Biochemist: The target is a viral late gene transcription factor 3 zinc ribbon domain-containing protein from Bacillales.

Its sequence: MRIEELECVVVINGLEISGFIDKSKKCTRCQSYTIYDDSFDAYFCANCNEWQEEKCSDPHCYFCVQRPDYPLPTATRI

The starting antibody Fv, with VH and VL each numbered sequentially: VH: EVQLVESGGGLVQPGGSLRLSCEASEITLEGEPLNWVRQAPGKGLEWVSIIGRAGKTSYADSVKGRFTISRDNSKNTMYLQMNSLRAEDTAVYYCARWDIDSDETFWGQGTLVTVSS VL: QSVLTQPPSVSAAPGQKVTISCSGSSSNVDLDGVSWYQQLPGTAPKLLIYDASKRSSGIPDRFSGSKSGTSATLGITGLQTGDEADYYCGTLDDNVEGYVFGGGTKLTVL

Predicted starting complex, target first:
Amino acid sequence: MRIEELECVVVINGLEISGFIDKSKKCTRCQSYTIYDDSFDAYFCANCNEWQEEKCSDPHCYFCVQRPDYPLPTATRI
Amino acid sequence: EVQLVESGGGLVQPGGSLRLSCEASEITLEGEPLNWVRQAPGKGLEWVSIIGRAGKTSYADSVKGRFTISRDNSKNTMYLQMNSLRAEDTAVYYCARWDIDSDETFWGQGTLVTVSS
Amino acid sequence: QSVLTQPPSVSAAPGQKVTISCSGSSSNVDLDGVSWYQQLPGTAPKLLIYDASKRSSGIPDRFSGSKSGTSATLGITGLQTGDEADYYCGTLDDNVEGYVFGGGTKLTVL
């Protein structure tokens, strides 16, 4: 998996995510650095393809209500 | 009893600044989004800003570039920094927070901001 | 101008039914999550309905909500004089990347 950070954008196998790599926050499963996804106000592990926290519970929050179950589409994860 | 208490309102001249606070009791603010909503005297509700669970912010166009929402989880408090105030910013400012346990939104009683020469 | 359009006022007699409409667009009401708020005179708003049709805790079942396309409706049956208030719809909006309210509807119980 190729992960690059370009000013406010993280590129994962060619997929562009608005956000940044946070080296202070590690995946609880695999210890990889987590990535902040600005579109969903959430951190994920690219290696596990898992969000690192549950959605906020607020139905009025624009960021959480449209968050997909998995951060990356299957084709990107390889 | 859950309470949200806004403070920091008052009279200010156009171009001035104020900082509003919303302190919570009997509920922890960390973990959920927080909102500011305002209501000009005799007018309707206007959404002002949100700060998300992990810190993403968004603002109404009428306040972008002038207002900044923030939170301090260690003080269980949300803030609204208001700069370059205008007469149209005169309103009662409410903080609001969704509560999953009761399926309701908690509101403070509001703090009045008056922008006048 | 309000992003969401509501009638300025509605009225009916005690015991009757009213509906309050909220018209939006594909960038807001058609998305998801339409809510309704009651504001009694001199008080903070109170959530009635969220997710178009779910009642907030403690809200009696004579308050109901529905949504179809770009339009949402609050229904109130068995009107009581204590229902006299301003009512606002609210929802997410893609253009704001946040939240918007309707202009409000004053309900009078005659």

Structural biologist: Every structure and outcome here is a computed prediction, and none comes from a binding experiment.

Biochemist: What happens with VH K56I in CDR-H2 and VH W98K in CDR-H3?

Structural biologist: The mutant ranks worse than the starting design, our template. VH K56 forms a salt bridge with target D38 and lies against D41 and F63, while VH W98 hydrogen-bonds to target S57 and covers D58, P59 and H60. The mutant docks differently, with VH I56 at target N47 and VH K98 at target E50 and Y70. Losing both a charge pair and a broad aromatic surface probably undermines the original pose.

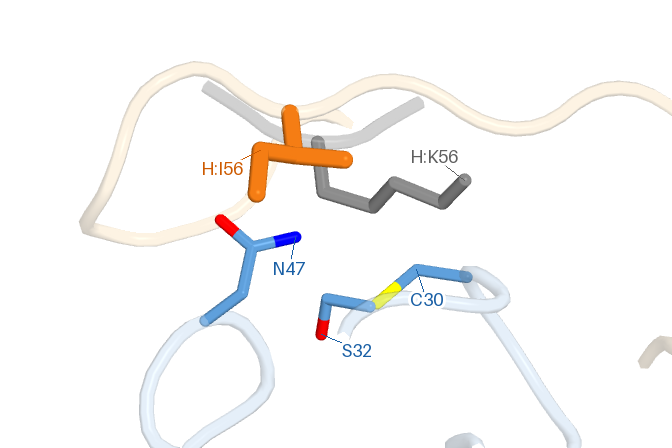
VH K56I near target C30, S32 and N47, with the old binder laid onto the new pose, the old side chain gray, the new one orange and target residues blue. Only one of the repeated predictions is pictured each time, with dashes for its possible hydrogen bonds; the discussion ignores those that don't recur across predictions.

Biochemist: And VH K56Y with the same VH W98K?

Structural biologist: That ranks far worse, and no reliable binding arrangement emerges. Tyrosine cannot replace lysine's positive charge beside target D38, and the tryptophan is again missing, so either substitution could be responsible.

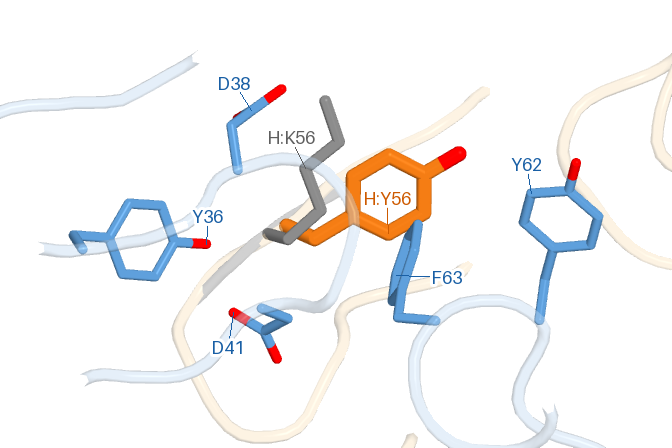
VH K56Y, laid onto the template's pose, near target D38, D41 and F63.

Biochemist: What about VL N95S and VL E97K, both in CDR-L3?

Structural biologist: The modelled interaction gets stronger, and this mutant becomes the template. VL 95 has no consistent target contact with either residue, and VL K97 rests against target Y62 as the glutamate did. The contacts don't explain the gain, though replacing a negative charge with a positive one may suit this acidic target.

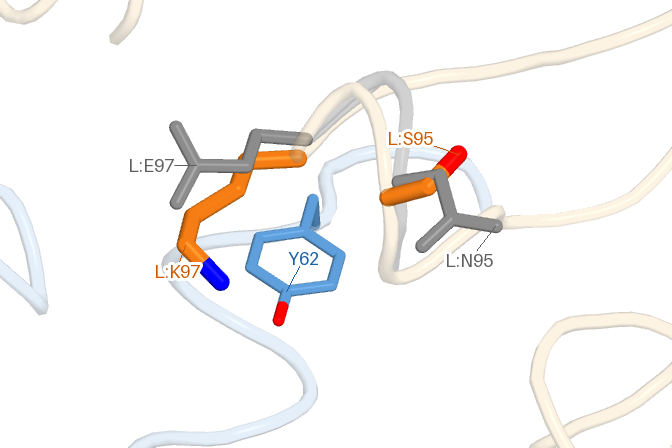
VL E97K and N95S with target Y62.

Biochemist: How do VL L31Q in CDR-L1 and VL L92D in CDR-L3 fare?

Structural biologist: They are computed to be highly unfavorable. VL L31 only grazes target Y62 and Q66, but VL L92 nestles against H60, Y62 and V65. The mutant's placement is uncertain; I suspect the cost of putting a charged aspartate on that largely nonpolar patch.

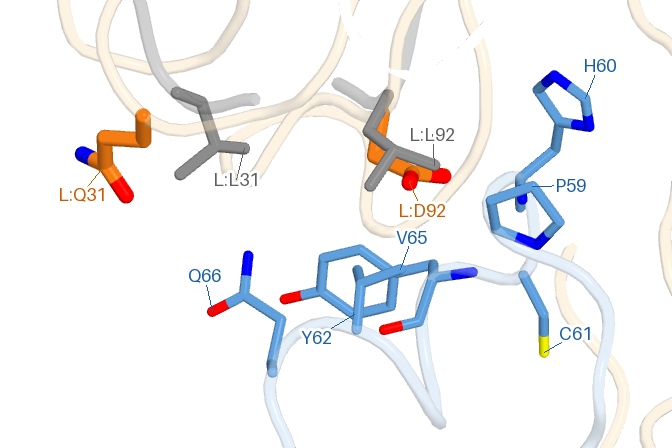
VL L92D and L31Q near target H60, Y62, V65 and Q66.

Biochemist: Suppose we combine VH I100D in CDR-H3 with VL D94N.

Structural biologist: The ranking is essentially unchanged, so the template stays. VH D100 keeps isoleucine's contact with target S57 and adds a hydrogen bond. VL N94 lies against target Y62 and hydrogen-bonds to it, just like the aspartate. That bond apparently needs no charge, and the extra bond to S57 brings the pair no net benefit.

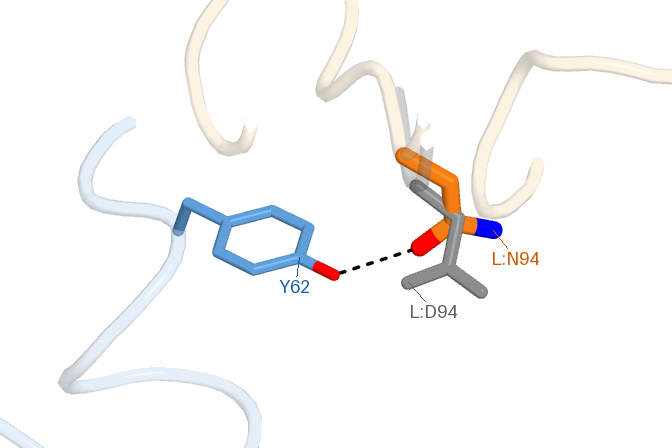
VL D94N beside target Y62.

Biochemist: What do VL L92V and VL G98N do in CDR-L3?

Structural biologist: The modelled interaction gets much weaker. VL V92 still reaches target Y62 but loses H60 and V65, and VL D94 no longer sits snugly against Y62. VL 98 only skims Y62 before and after. Leucine's reach seems to matter as well as its hydrophobicity, although replacing glycine could also distort the loop.

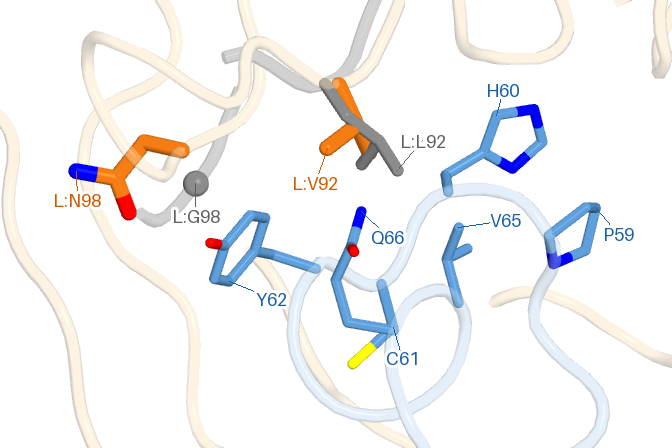
VL L92V and G98N near target H60, Y62 and V65.

Biochemist: And VH R53Y with VH G55Q, in CDR-H2?

Structural biologist: These are predicted to destabilize the complex greatly, leaving no dependable pose. In the template, both positions hydrogen-bond to target D41 through their backbones. The arginine also bonds to the backbone of target E54 and K55 and leans on C56. Tyrosine probably cannot reproduce that network, and glutamine may crowd the turn.

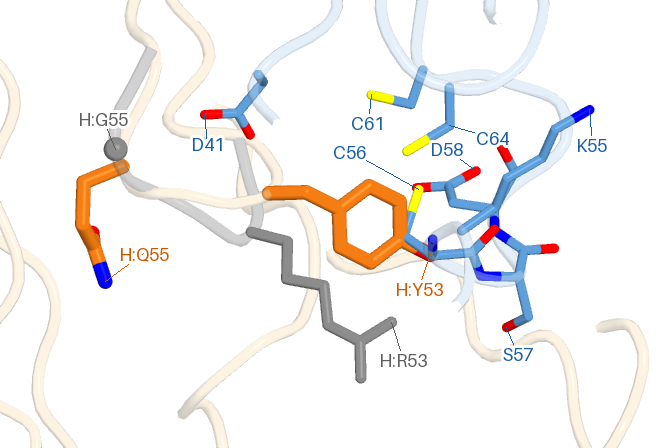
VH R53Y and G55Q, laid onto the template's pose, near target D41, K55 and C56.

Biochemist: What comes of VH G52P in CDR-H2 with VL Y99S in CDR-L3?

Structural biologist: The pair ranks far worse, with no trustworthy docking. VH G52 has only a glancing contact with target D41, but proline could bend the loop that holds that aspartate. Meanwhile, serine removes the VL Y99 ring that lies against target H60.

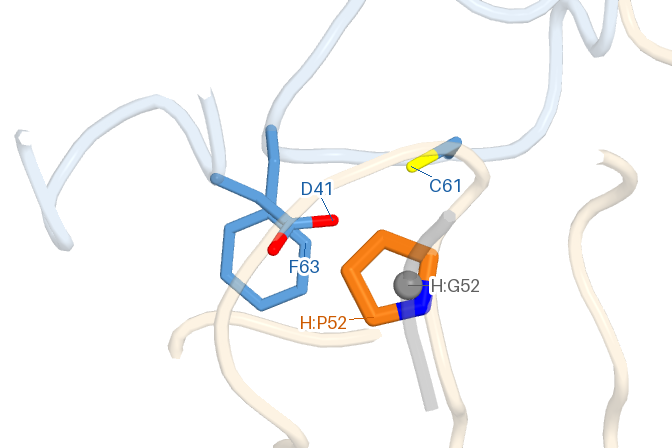
VH G52P, laid onto the template's pose, near target D41, C61 and F63.

Biochemist: How about VH P33V in CDR-H1 with VH G55E?

Structural biologist: The modelled interaction weakens sharply, and the pose becomes uncertain. VH P33 fits against target C56, D58 and C61, where valine would present a different shape. Glutamate at VH 55 would bring a negative charge close to target D41. Both are plausible liabilities.

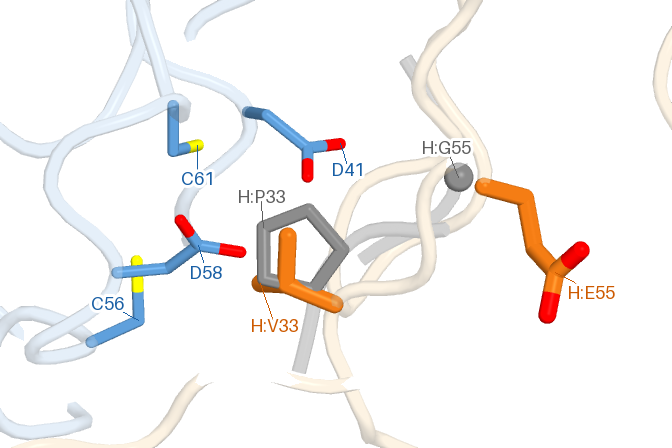
VH P33V and G55E near target D41, C56, D58 and C61.

Biochemist: What about VL S35N in CDR-L1 and VL Y50V in the framework?

Structural biologist: Together they are computed to be very unfavorable, and no convincing complex forms. VL S35 hydrogen-bonds to target H60, while VL Y50 brushes P59 and H60. Asparagine may be too long for serine's place, and valine would remove an aromatic wall beside that target loop.

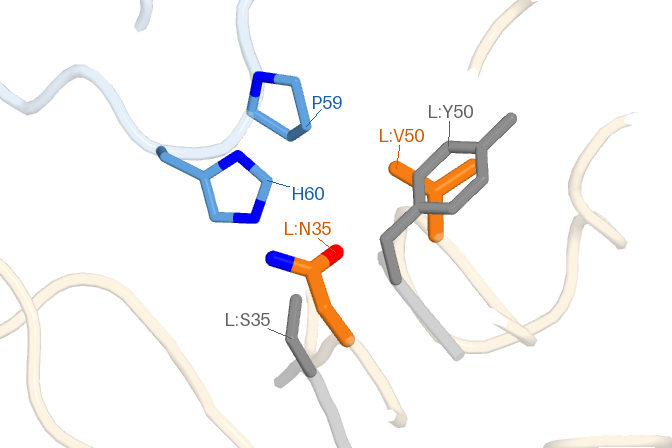
VL S35N and Y50V near target P59 and H60.

Biochemist: And VH R53V with VL D93P in CDR-L3?

Structural biologist: This mutant ranks far below the template, without a credible pose. Valine has neither the length nor the hydrogen-bond donors to reach the target's E54 and K55 backbone as arginine does. VL D93 makes little contact with target Y62, but proline could disturb its neighbors, VL L92 and D94.

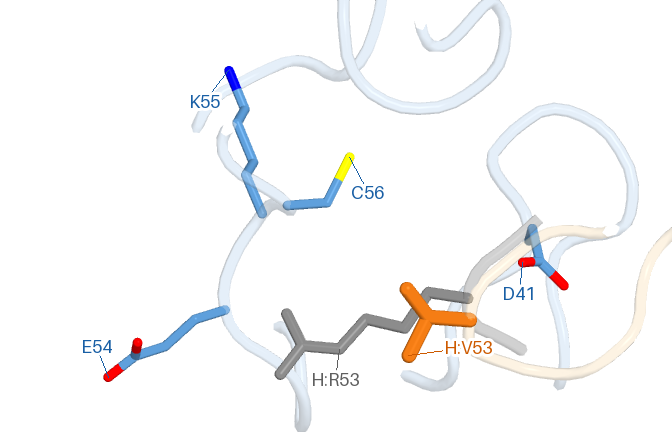
VH R53V near target D41, E54, K55 and C56.

Biochemist: What follows from VH A54N in CDR-H2 and VL N28P in CDR-L1?

Structural biologist: They are predicted to stabilize the complex, and both enter the template. VH N54 keeps alanine's backbone hydrogen bond and contact with target D41, adds hydrogen bonds to the D41 backbone and to E53, and touches Y43. VL 28 has no lasting target contact either way. Elsewhere, VL Y50 settles against target P59, and VH R53 loses its bond to the target's K55 backbone. The asparagine's polar network is the likelier source of the gain, though it isn't tested alone.

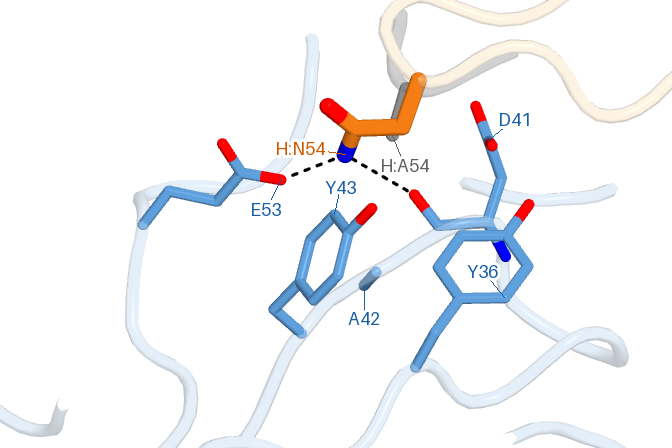
VH A54N among target D41, Y43 and E53.

Biochemist: What about two phenylalanines, VH I100F and VL Y99F?

Structural biologist: The modelled interaction becomes far weaker. Yet VH F100 still meets target S57, and VL F99 still meets target H60, so the contacts offer no explanation. Extra bulk at VH 100 or the missing hydroxyl at VL 99 might be responsible.

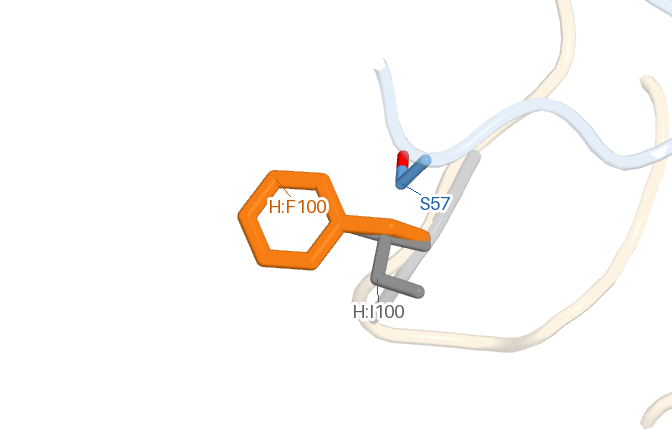
VH I100F beside target S57.

Biochemist: And VH W98V with VL K97I?

Structural biologist: That is computed to be strongly unfavorable, with no well-defined pose. Valine can neither span target D58 to H60 nor donate tryptophan's side-chain hydrogen bond to S57. Isoleucine also removes the positive charge beside target Y62. Every replacement of VH W98 so far fares badly, though always with another substitution.

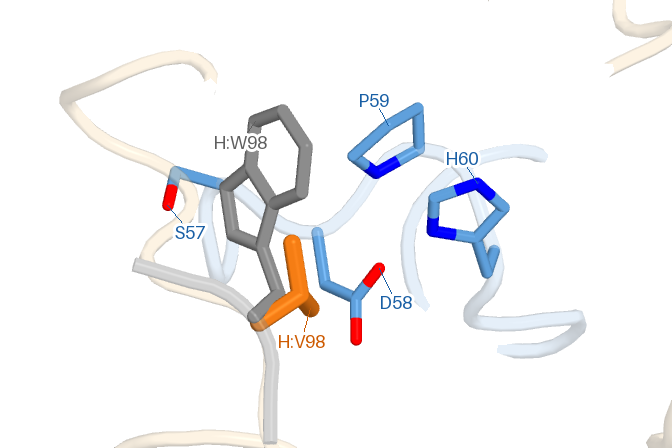
VH W98V, laid onto the template's pose, near target S57, D58, P59 and H60.

Biochemist: How does VH K56N do alongside VL Y50F?

Structural biologist: It ranks worse. VH N56 keeps the contacts with target D41 and F63, but trades the D38 salt bridge for a hydrogen bond to that residue's backbone. VL F50 only grazes target P59 and H60, whereas tyrosine sits firmly on P59. Both changes may contribute, and like isoleucine and tyrosine, asparagine leaves VH 56 without its charge.

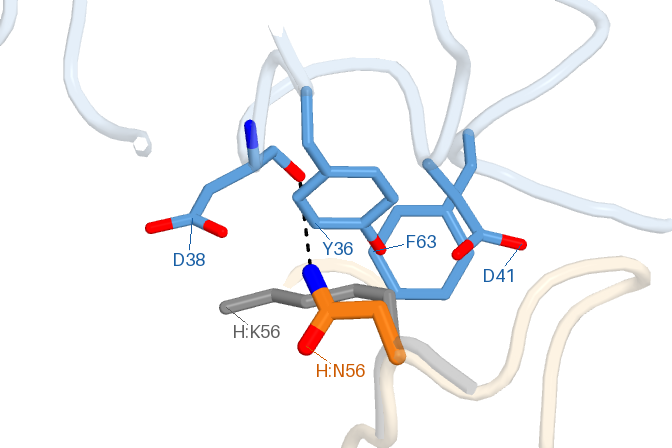
VH K56N near target D38, D41 and F63.

Biochemist: What about VH G55M with VH T105S in CDR-H3?

Structural biologist: They are predicted to destabilize the complex severely, and its arrangement is unresolved. VH T105 is only marginally in contact with target H60, whereas VH G55 hydrogen-bonds to target D41. Glutamine, glutamate and methionine at VH 55 all accompany large losses, suggesting that the turn needs glycine's small size or backbone freedom.

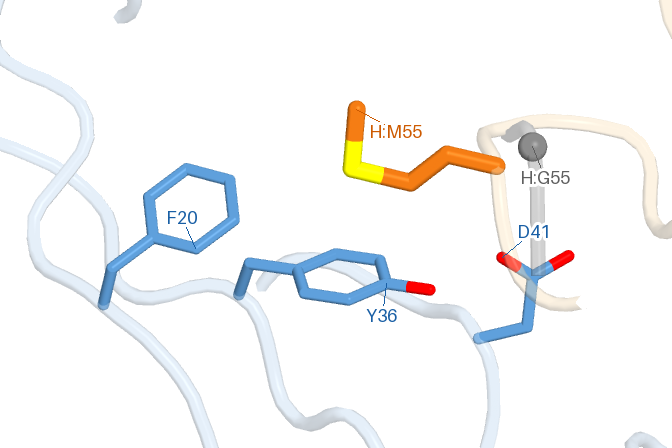
VH G55M near target F20, Y36 and D41.

Biochemist: And VH E32R in CDR-H1 with VL G33H in CDR-L1?

Structural biologist: The modelled interaction gets stronger, making this the template. VH E32 hydrogen-bonds to the side chain and backbone of target S57; arginine bonds to the C56 backbone instead. VL H33 reaches target V65, where glycine makes no steady contact. VH W98 loses its bond to the S57 side chain but keeps the backbone one. The added V65 contact and a charge better suited to the acidic target may outweigh those losses.

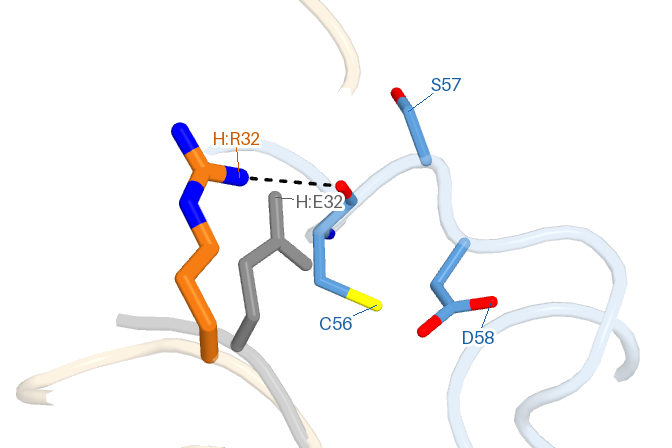
VH E32R near target C56, S57 and D58.

Biochemist: Which design is best overall?

Structural biologist: That one, which ranks far better than the start and has a confidently predicted interface. It carries VH E32R and A54N, with VL N28P, G33H, N95S and E97K.

Its sequence: VH: EVQLVESGGGLVQPGGSLRLSCEASEITLEGRPLNWVRQAPGKGLEWVSIIGRNGKTSYADSVKGRFTISRDNSKNTMYLQMNSLRAEDTAVYYCARWDIDSDETFWGQGTLVTVSS VL: QSVLTQPPSVSAAPGQKVTISCSGSSSPVDLDHVSWYQQLPGTAPKLLIYDASKRSSGIPDRFSGSKSGTSATLGITGLQTGDEADYYCGTLDDSVKGYVFGGGTKLTVL

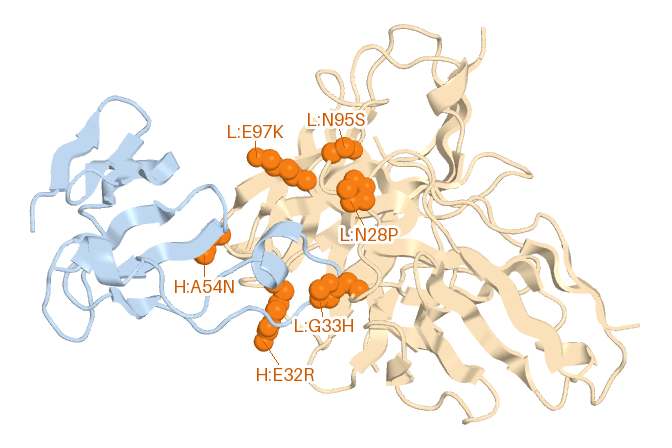
The whole final complex, with the target pale blue, the binder pale orange and side chains that differ from the start as orange spheres.

Biochemist: So what does this target want from a binder?

Structural biologist: At its acidic D38, D41 and E53, the predictions favor positive charge and hydrogen-bond donors. VH K56 pairs with D38, VH R53 pairs with E53 in the final model, and VH N54 bonds to D41 and E53. The CDR-H2 backbone grips D41, with glycines kept at VH 52 and 55.

Along target C56 to C61, they favor a close fit from VH P33 and the broad VH W98, with VH R32 bonding to the target backbone. Target P59 and H60 suit tyrosines at VL 50 and 99 and a small polar VL S35. Target Y62 and V65 suit a full-length leucine at VL 92, flanked by VL H33, VL K97 and a hydrogen-bonding VL 94.

They disfavor removing the CDR-H2 positive charges, enlarging VH G55, shrinking VH W98 or VL L92, and putting proline at VH 52 or VL 93. Even the conservative-looking pair VH I100F and VL Y99F ranks far worse. Because the substitutions come in pairs, each preference for a single position remains an inference.